Designing a minibinder for a C1q domain-containing protein

The target is a C1q domain-containing protein from Bacillales: MRASAFRANKNTPQLYKAAVTPSVKVLFQTEQFDLANEYNPHISTFIPTENGIYEITAKVSFCPSKSKNDNSSKNKKDNCKCDYCKKTSCNCDYCKKNHSSKDKKKHSSKEYVASLSINVNGDDLDIDNEFFEKSRPIGLSVTTILQLQAGDRVQVIFSASANGEILADAPLTNFQAARFPSPM

The starting binder has 68 residues: MTARERFERVLARAERILEDPTEENIEIALNLYFGFLRDVQRAGLATKEEYREFYKRFFRVANRAAAR

Computed backbone of the complex, before any changes:
């Protein structure tokens, strides 16, 4: 039986604008490996070559942004103390408000929702909905075990109630699958 | 009122708003949906399977509107 496994990563941040494209396919453009040549990085789609039972895992890291204008940081130093934002260069509401919040009101406690799904042939088969503080970056993951047919098209779909960026940090944003051994 | 009955009202209202699919109206529809999710999740009113159904149905409408 031929081994079937792949792992893909994201090489560029992906802008997300909820009102423009409410659900997006997450792009994973770089392969770490692809044992059976089943992952197409040009369309970020896993296409199994054999029928079988597959474990599929996707992880997405998302950095929400302020809704209107990044130019508002122009009036103050970009002194985000959040280690996550400094490392990833995100421009989240948490960093902007906490930079000023020692002298001002508390940062917003409003929540946002982010959803991650494993989509097979256009059908969302397993979905995770998570509520987060609007000012904080988040990680989402979905792991599912599915029976797939050869030629099925498997993609990762993201949606959120906030604008922002899907981050390209390979340990935090990746897409992978493997086929279980089958007695048949 | 059940979570499903509330969802159907939210979806119908979103569909009406999205007859004119401006960015403003898409944002209003998204806020209606996410407000519904917050309320239902805090009250524990929906099953995991119901959340999947609501997600699929709402985003089919929202994505179609945004593509126009």
């Amino acid at each position: 039986m031929r081994a079937s496994a792949f792992r893909a990563n994201k090489n560029t941040p992906q802008l997300y604008k909820a009102a423009v494209t409410p659900s997006v396919k997450v792009l994973f453009q770089t392969e770490q490996f692809d044992l059976a040549n089943e992952y197409n990085p040009h369309i970020s789609t896993f296409i199994p070559t054999e029928n079988g039972i597959y474990e599929i895992t996707a992880k997405v890291s998302f950095c929400p942004s302020k809704s209107k204008n990044d130019n508002s940081s122009k009036n103050k130093k970009d002194n985000c103390k959040c280690d996550y934002c400094k490392k990833t260069s995100c421009n989240c509401d948490y960093c902007k408000k906490n930079h000023s919040s020692k002298d001002k009101k508390k940062h917003s406690s409003k929540e946002y929702v982010a959803s991650l799904s494993i989509n097979v042939n256009g059908d969302d088969l397993d979905i995770d909905n998570e509520f987060f503080e609007k000012s904080r970056p988040i990680g989402l993951s979905v792991t599912t075990i599915l029976q797939l047919q050869a030629g099925d098209r498997v993609q990762v779909i993201f949606s959120a109630s906030a604008n922002g960026e899907i981050l390209a940090d390979a340990p935090l944003t990746n897409f992978q699958a493997a086929r279980f051994p089958s007695p048949m | 009122m059940t979570a499903r009955e509330r969802f159907e009202r939210v979806l119908a209202r979103a569909e009406r708003i999205l007859e004119d699919p401006t960015e403003e109206n898409i944002e209003i529809a998204l806020n209606l949906y996410f407000g519904f999710l917050r309320d239902v999740q805090r009250a524990g009113l929906a099953t995991k399977e119901e959340y999947r159904e609501f997600y699929k149905r709402f985003f089919r409408v929202a994505n179609r509107a945004a593509a126009r």

The site spans target strands bearing Val113, Ser115, Asp123 to Ile127, Phe131 and Ser159, and loops bearing Ala18 to Ser23 and Glu111. The binder meets it with helices 2 and 3. All structures and outcomes here are model predictions, so experiments might show otherwise. Each mutant is compared with the incumbent, the best design so far.

1. Binder Tyr55, in helix 3, rests on target Ser115 and Ile127 and hydrogen-bonds to Ser159. Should we expect Tyr55Asp to boost binding? Result: No, expect a steep decline. The mutant has no reliable pose. Aspartate probably fails to fill the ring's space and brings negative charge near target Asp124.

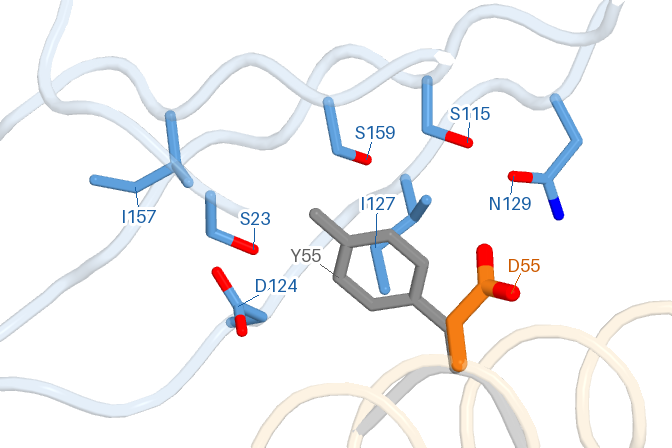
Tyr55Asp, overlaid on the earlier pose near target Ser115, Ile127 and Ser159, with the old side chain gray, the new one orange and target residues blue. Dashes in these pictures mark polar contacts in a single prediction; a bond that most other predictions lack is treated as absent in the text.

2. Binder Val10, in helix 1, makes no lasting target contact. True or false: Val10Ile is predicted to outperform the incumbent? Result: False, the two roughly tie, and valine stays. Isoleucine also keeps clear of the target, so its extra carbon seems to matter little.

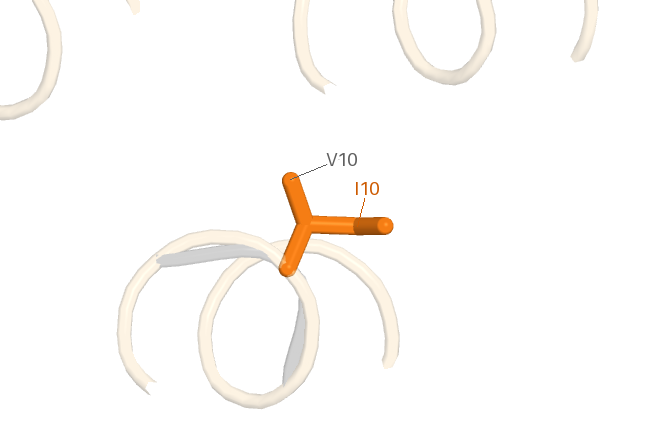
Val10Ile, with the old binder overlaid on the new pose and no target residue close enough to draw.

3. Binder Asn63, in helix 3, hydrogen-bonds to both the backbone and side chain of target Ser23. Does Asn63Trp sacrifice predicted binding strength? Result: Yes, a great deal. The model cannot place this mutant with confidence. A bulky indole is unlikely to reproduce the bonds that a compact amide makes with this loop.

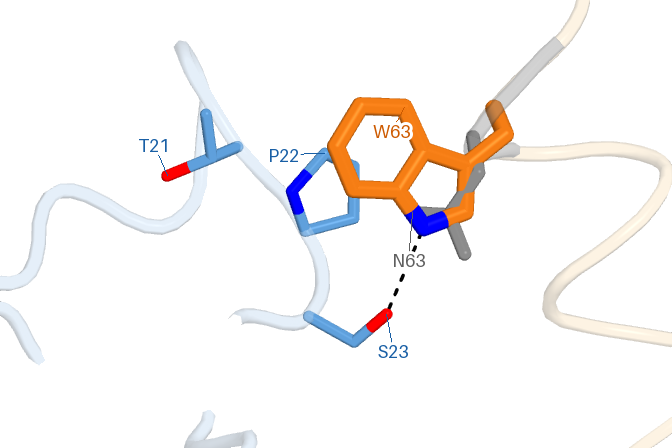
Asn63Trp beside target Thr21, Pro22 and Ser23.

4. Binder Phe59, in helix 3, lies against target Pro22 and Ser159. Should we expect Phe59Lys to improve binding? Result: No, expect a decline. The pose becomes uncertain. Aromatic rings pack well against proline, and flexible, charged lysine probably offers no equivalent surface.

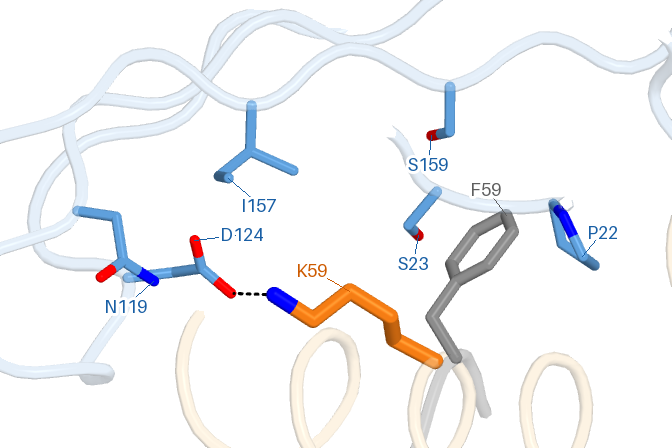
Phe59Lys near target Pro22, Ser23 and Ser159.

5. Binder Ala62, in helix 3, also touches target Pro22. True or false: Ala62Asn would beat the incumbent in modelled binding? Result: False, it falls far behind. No dependable pose emerges. The fit against proline may be too close for a larger, polar group, and asparagine also favors helices less than alanine does.

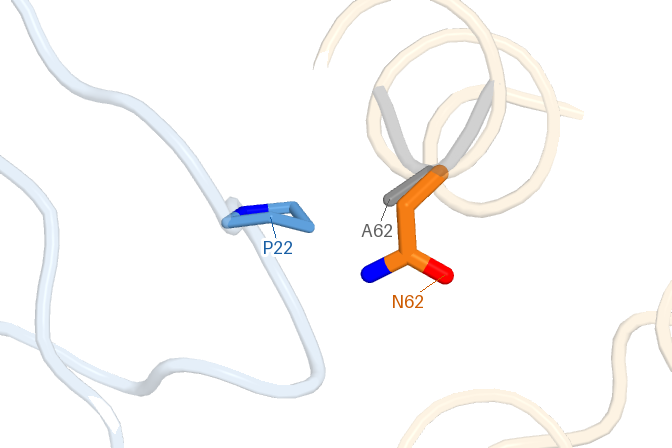
Ala62Asn, overlaid on the earlier pose beside target Pro22.

6. Binder Ile28, in helix 2, has no consistent contact with the target. Does Ile28Arg cost predicted binding strength? Result: No, it improves, and this mutant becomes the incumbent. Arg28 makes no steady contact either, but binder Glu27 now touches target Ala19, and binder Phe59 reaches Ser23. The effect appears indirect, and these contacts do not establish its cause.

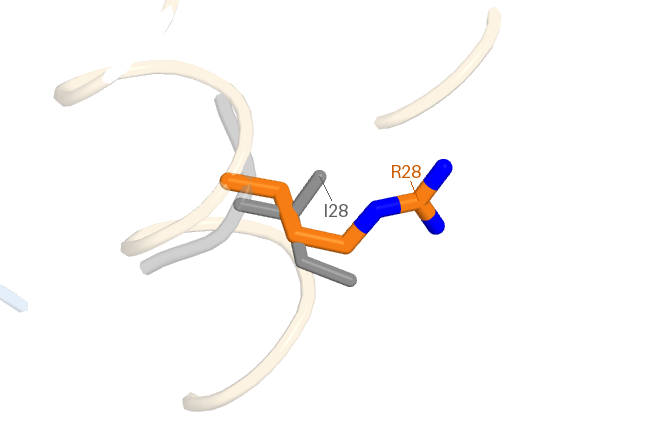
Ile28Arg, with no target residue close enough to draw.

7. Binder Gln41, in helix 2, leans on target Phe131. Should we expect Gln41Met to boost binding? Result: Yes, a large boost is predicted, and the change is carried forward with Arg28. Met41 touches both Asn129 and Phe131. Its flexible, nonpolar chain probably suits the aromatic surface better than an amide does. The gain comes although binder Glu27 leaves Ala19 and binder Arg38 loses its salt bridge to target Glu111.

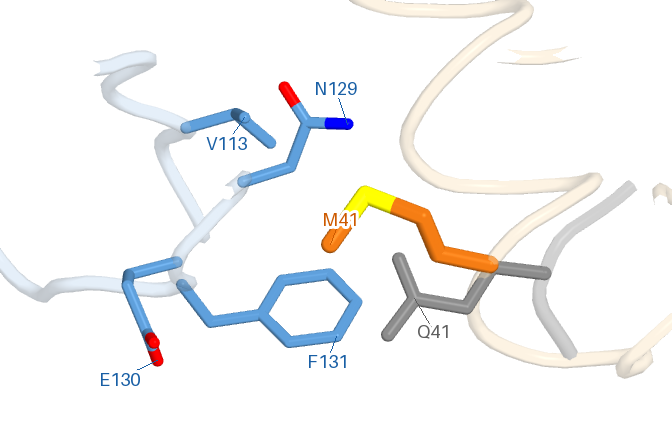
Gln41Met among target Val113, Asn129, Glu130 and Phe131.

8. In this incumbent, binder Arg42 in helix 2 forms a salt bridge with target Glu111 and touches Phe131. True or false: Arg42His is predicted to bind better? Result: False, it does far worse. His42 holds no steady target contact. Being shorter and mostly uncharged, histidine presumably cannot sustain the pairing with glutamate.

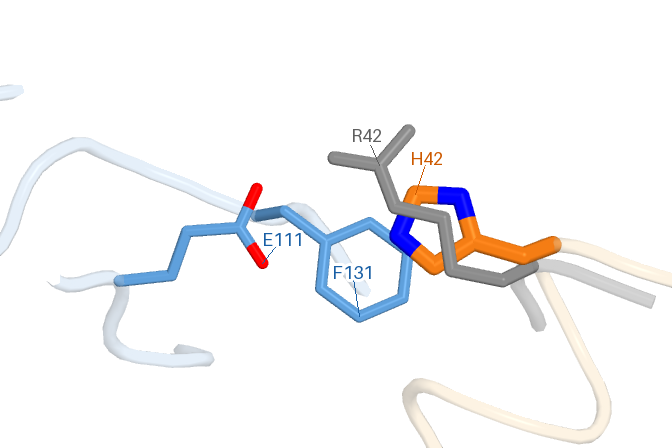
Arg42His near target Glu111 and Phe131.

9. Binder Met41 lies across target Asn129 and Phe131. Does Met41Ser sacrifice computed binding strength? Result: Yes, heavily. Ser41 touches only Phe131, and the return of the salt bridge from binder Arg38 to target Glu111 does not compensate. Taken with glutamine's showing, this suggests that the position needs both length and nonpolar character.

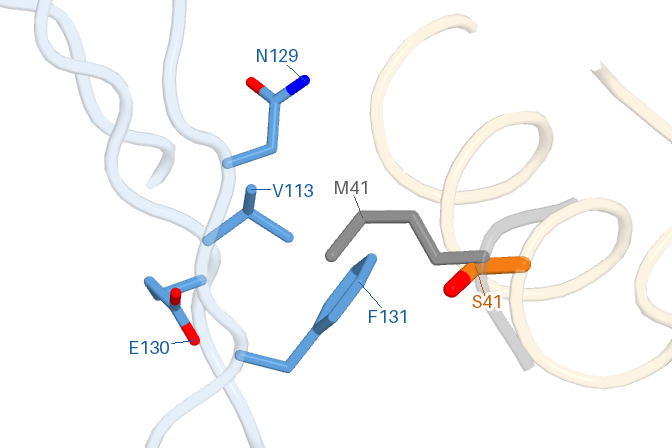
Met41Ser near target Val113, Asn129, Glu130 and Phe131.

10. Binder Ile26, in helix 2, sits against target Ala19. Should we expect Ile26Ser to strengthen binding? Result: No, expect a sharp drop. Ser26 still touches Ala19, so the contacts alone do not explain it. A small hydroxyl-bearing side chain may bury less nonpolar surface or support the binder's fold less well.

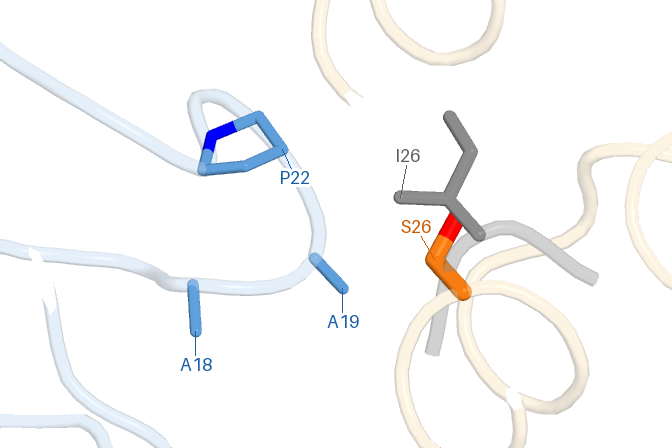
Ile26Ser beside target Ala18, Ala19 and Pro22.

11. Binder Arg38, in helix 2, now hydrogen-bonds to the backbone of target Glu111 and rests on Phe131. True or false: Arg38Glu is predicted to outperform the incumbent? Result: False, it underperforms. Glu38 touches Val113 and Phe131, but the hydrogen bond is gone. A plausible liability is its negative charge close to Glu111.

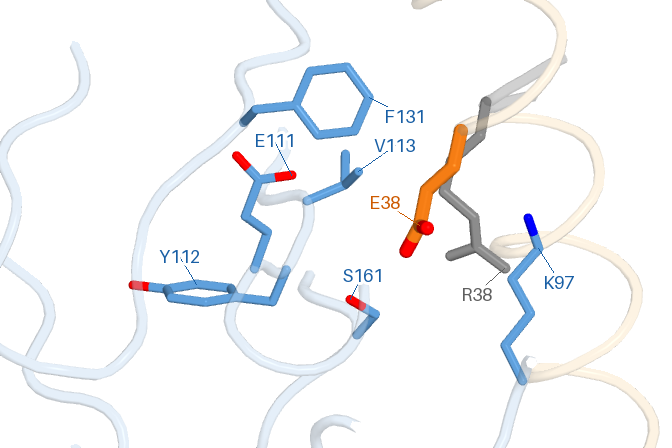
Arg38Glu near target Glu111, Val113 and Phe131.

12. Binder Arg38 thus remains, with its hold on target Glu111 and Phe131. Does Arg38Ala give up predicted binding strength? Result: No, it improves, and this mutant takes over, keeping Arg28 and Met41. Ala38 still touches Phe131, and binder Leu37 gains contact with target Val113. A small, neutral residue may let the helix settle closer. Since alanine also gives up the hydrogen bond, glutamate's trouble more likely lies in its charge or bulk.

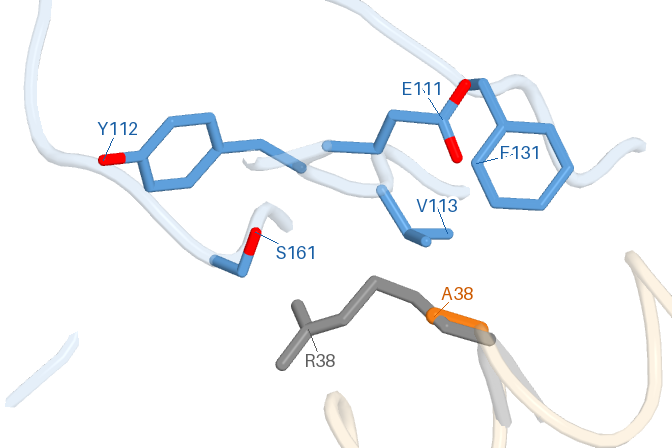
Arg38Ala near target Glu111, Val113 and Phe131.

13. Binder Arg42 still forms its salt bridge with target Glu111. Should we expect Arg42Ile to boost binding? Result: No, expect a large decline. Ile42 has no lasting contact, binder Leu37 and Met41 both leave target Val113, and Met41 also loses Glu130. Histidine and isoleucine both lack arginine's reach and firm positive charge, which seem to anchor this end of the helix.

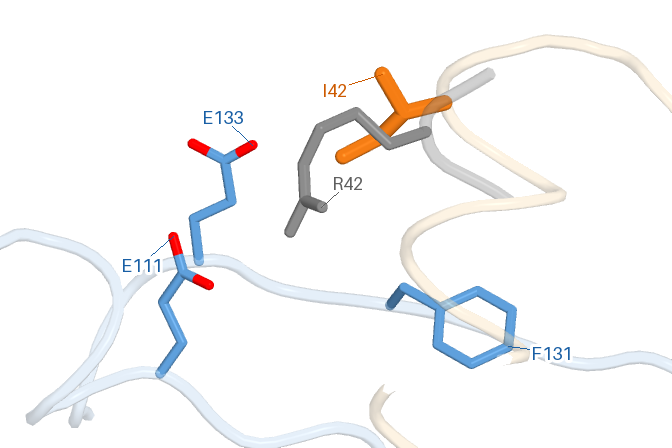
Arg42Ile near target Glu111, Phe131 and Glu133.

14. Binder Phe34, in helix 2, covers target Val113, Ala160 and Ser161. True or false: Phe34Val would surpass the incumbent in modelled binding? Result: False, it trails badly. Val34 touches Val113 and Phe131 but misses Ala160 and Ser161. Elsewhere, binder Leu37 gains target Phe131 and Tyr55 gains Ser159, while Met41 loses Val113 and Glu130 and Phe59 loses Ser23. Valine is probably too small to replace the ring, so the interface shifts.

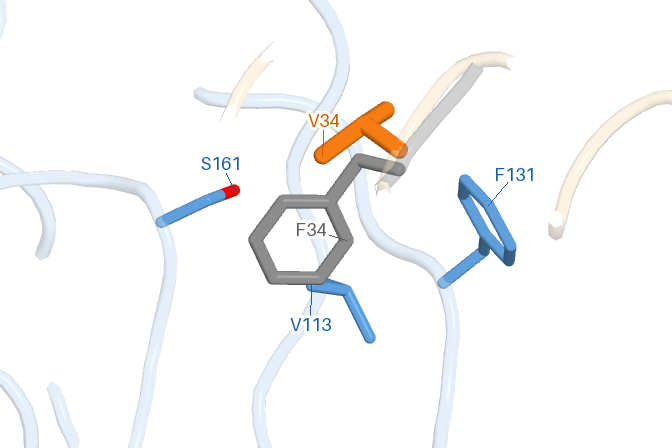
Phe34Val, with the old binder overlaid on the new pose, near target Val113, Phe131 and Ser161.

15. Binder Phe59 now spans target Pro22, Ser23 and Ser159. Does Phe59Ala sacrifice predicted binding strength? Result: Yes, by a wide margin. Ala59 only grazes Ser23, and a new hydrogen bond from binder Tyr55 to that serine does not offset the loss. As with lysine, the missing aromatic surface is the likely cause.

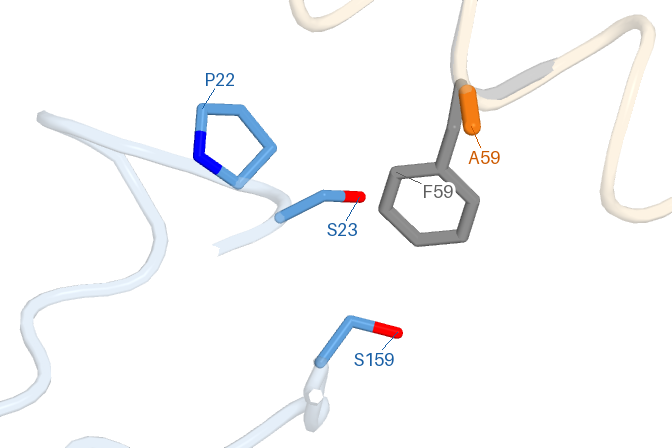
Phe59Ala near target Pro22, Ser23 and Ser159.

The best design is mutant 12, which carries Ile28Arg, Arg38Ala and Gln41Met. It is predicted to bind far better than the starting design, with a confidently modelled interface. Its sequence is: MTARERFERVLARAERILEDPTEENIERALNLYFGFLADVMRAGLATKEEYREFYKRFFRVANRAAAR

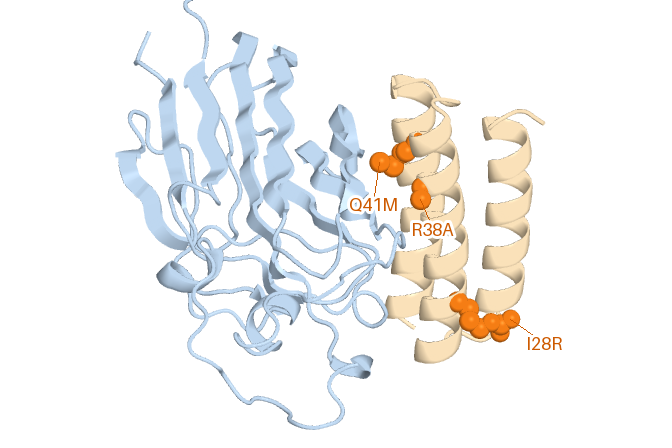
The final complex, with the target pale blue, the binder pale orange and side chains that differ from the start as orange spheres.

What does this target want from a binder? On helix 2, the predictions favor nonpolar packing: Ile26 against target Ala19, aromatic Phe34 over Val113, Ala160 and Ser161, and long Met41 across Val113 and Asn129 to Phe131. Beside these, they favor a small, neutral residue at binder position 38 and arginine at 42 to pair with target Glu111. Arginine at 28 also helps, apparently indirectly.

On helix 3, they favor aromatic rings at 55, against target Ser115 and Ile127, and at 59, against Pro22 and Ser159. Small Ala62 suits Pro22, and Asn63 supplies hydrogen bonds to Ser23. Binder Lys48, Arg52 and Lys56 pair with target Asp126 or Asp123, though no mutant tests them. The predictions argue against shrinking the large nonpolar side chains, placing acids at 38 or 55, removing the charge at 42, or crowding the Pro22 loop at 62 and 63.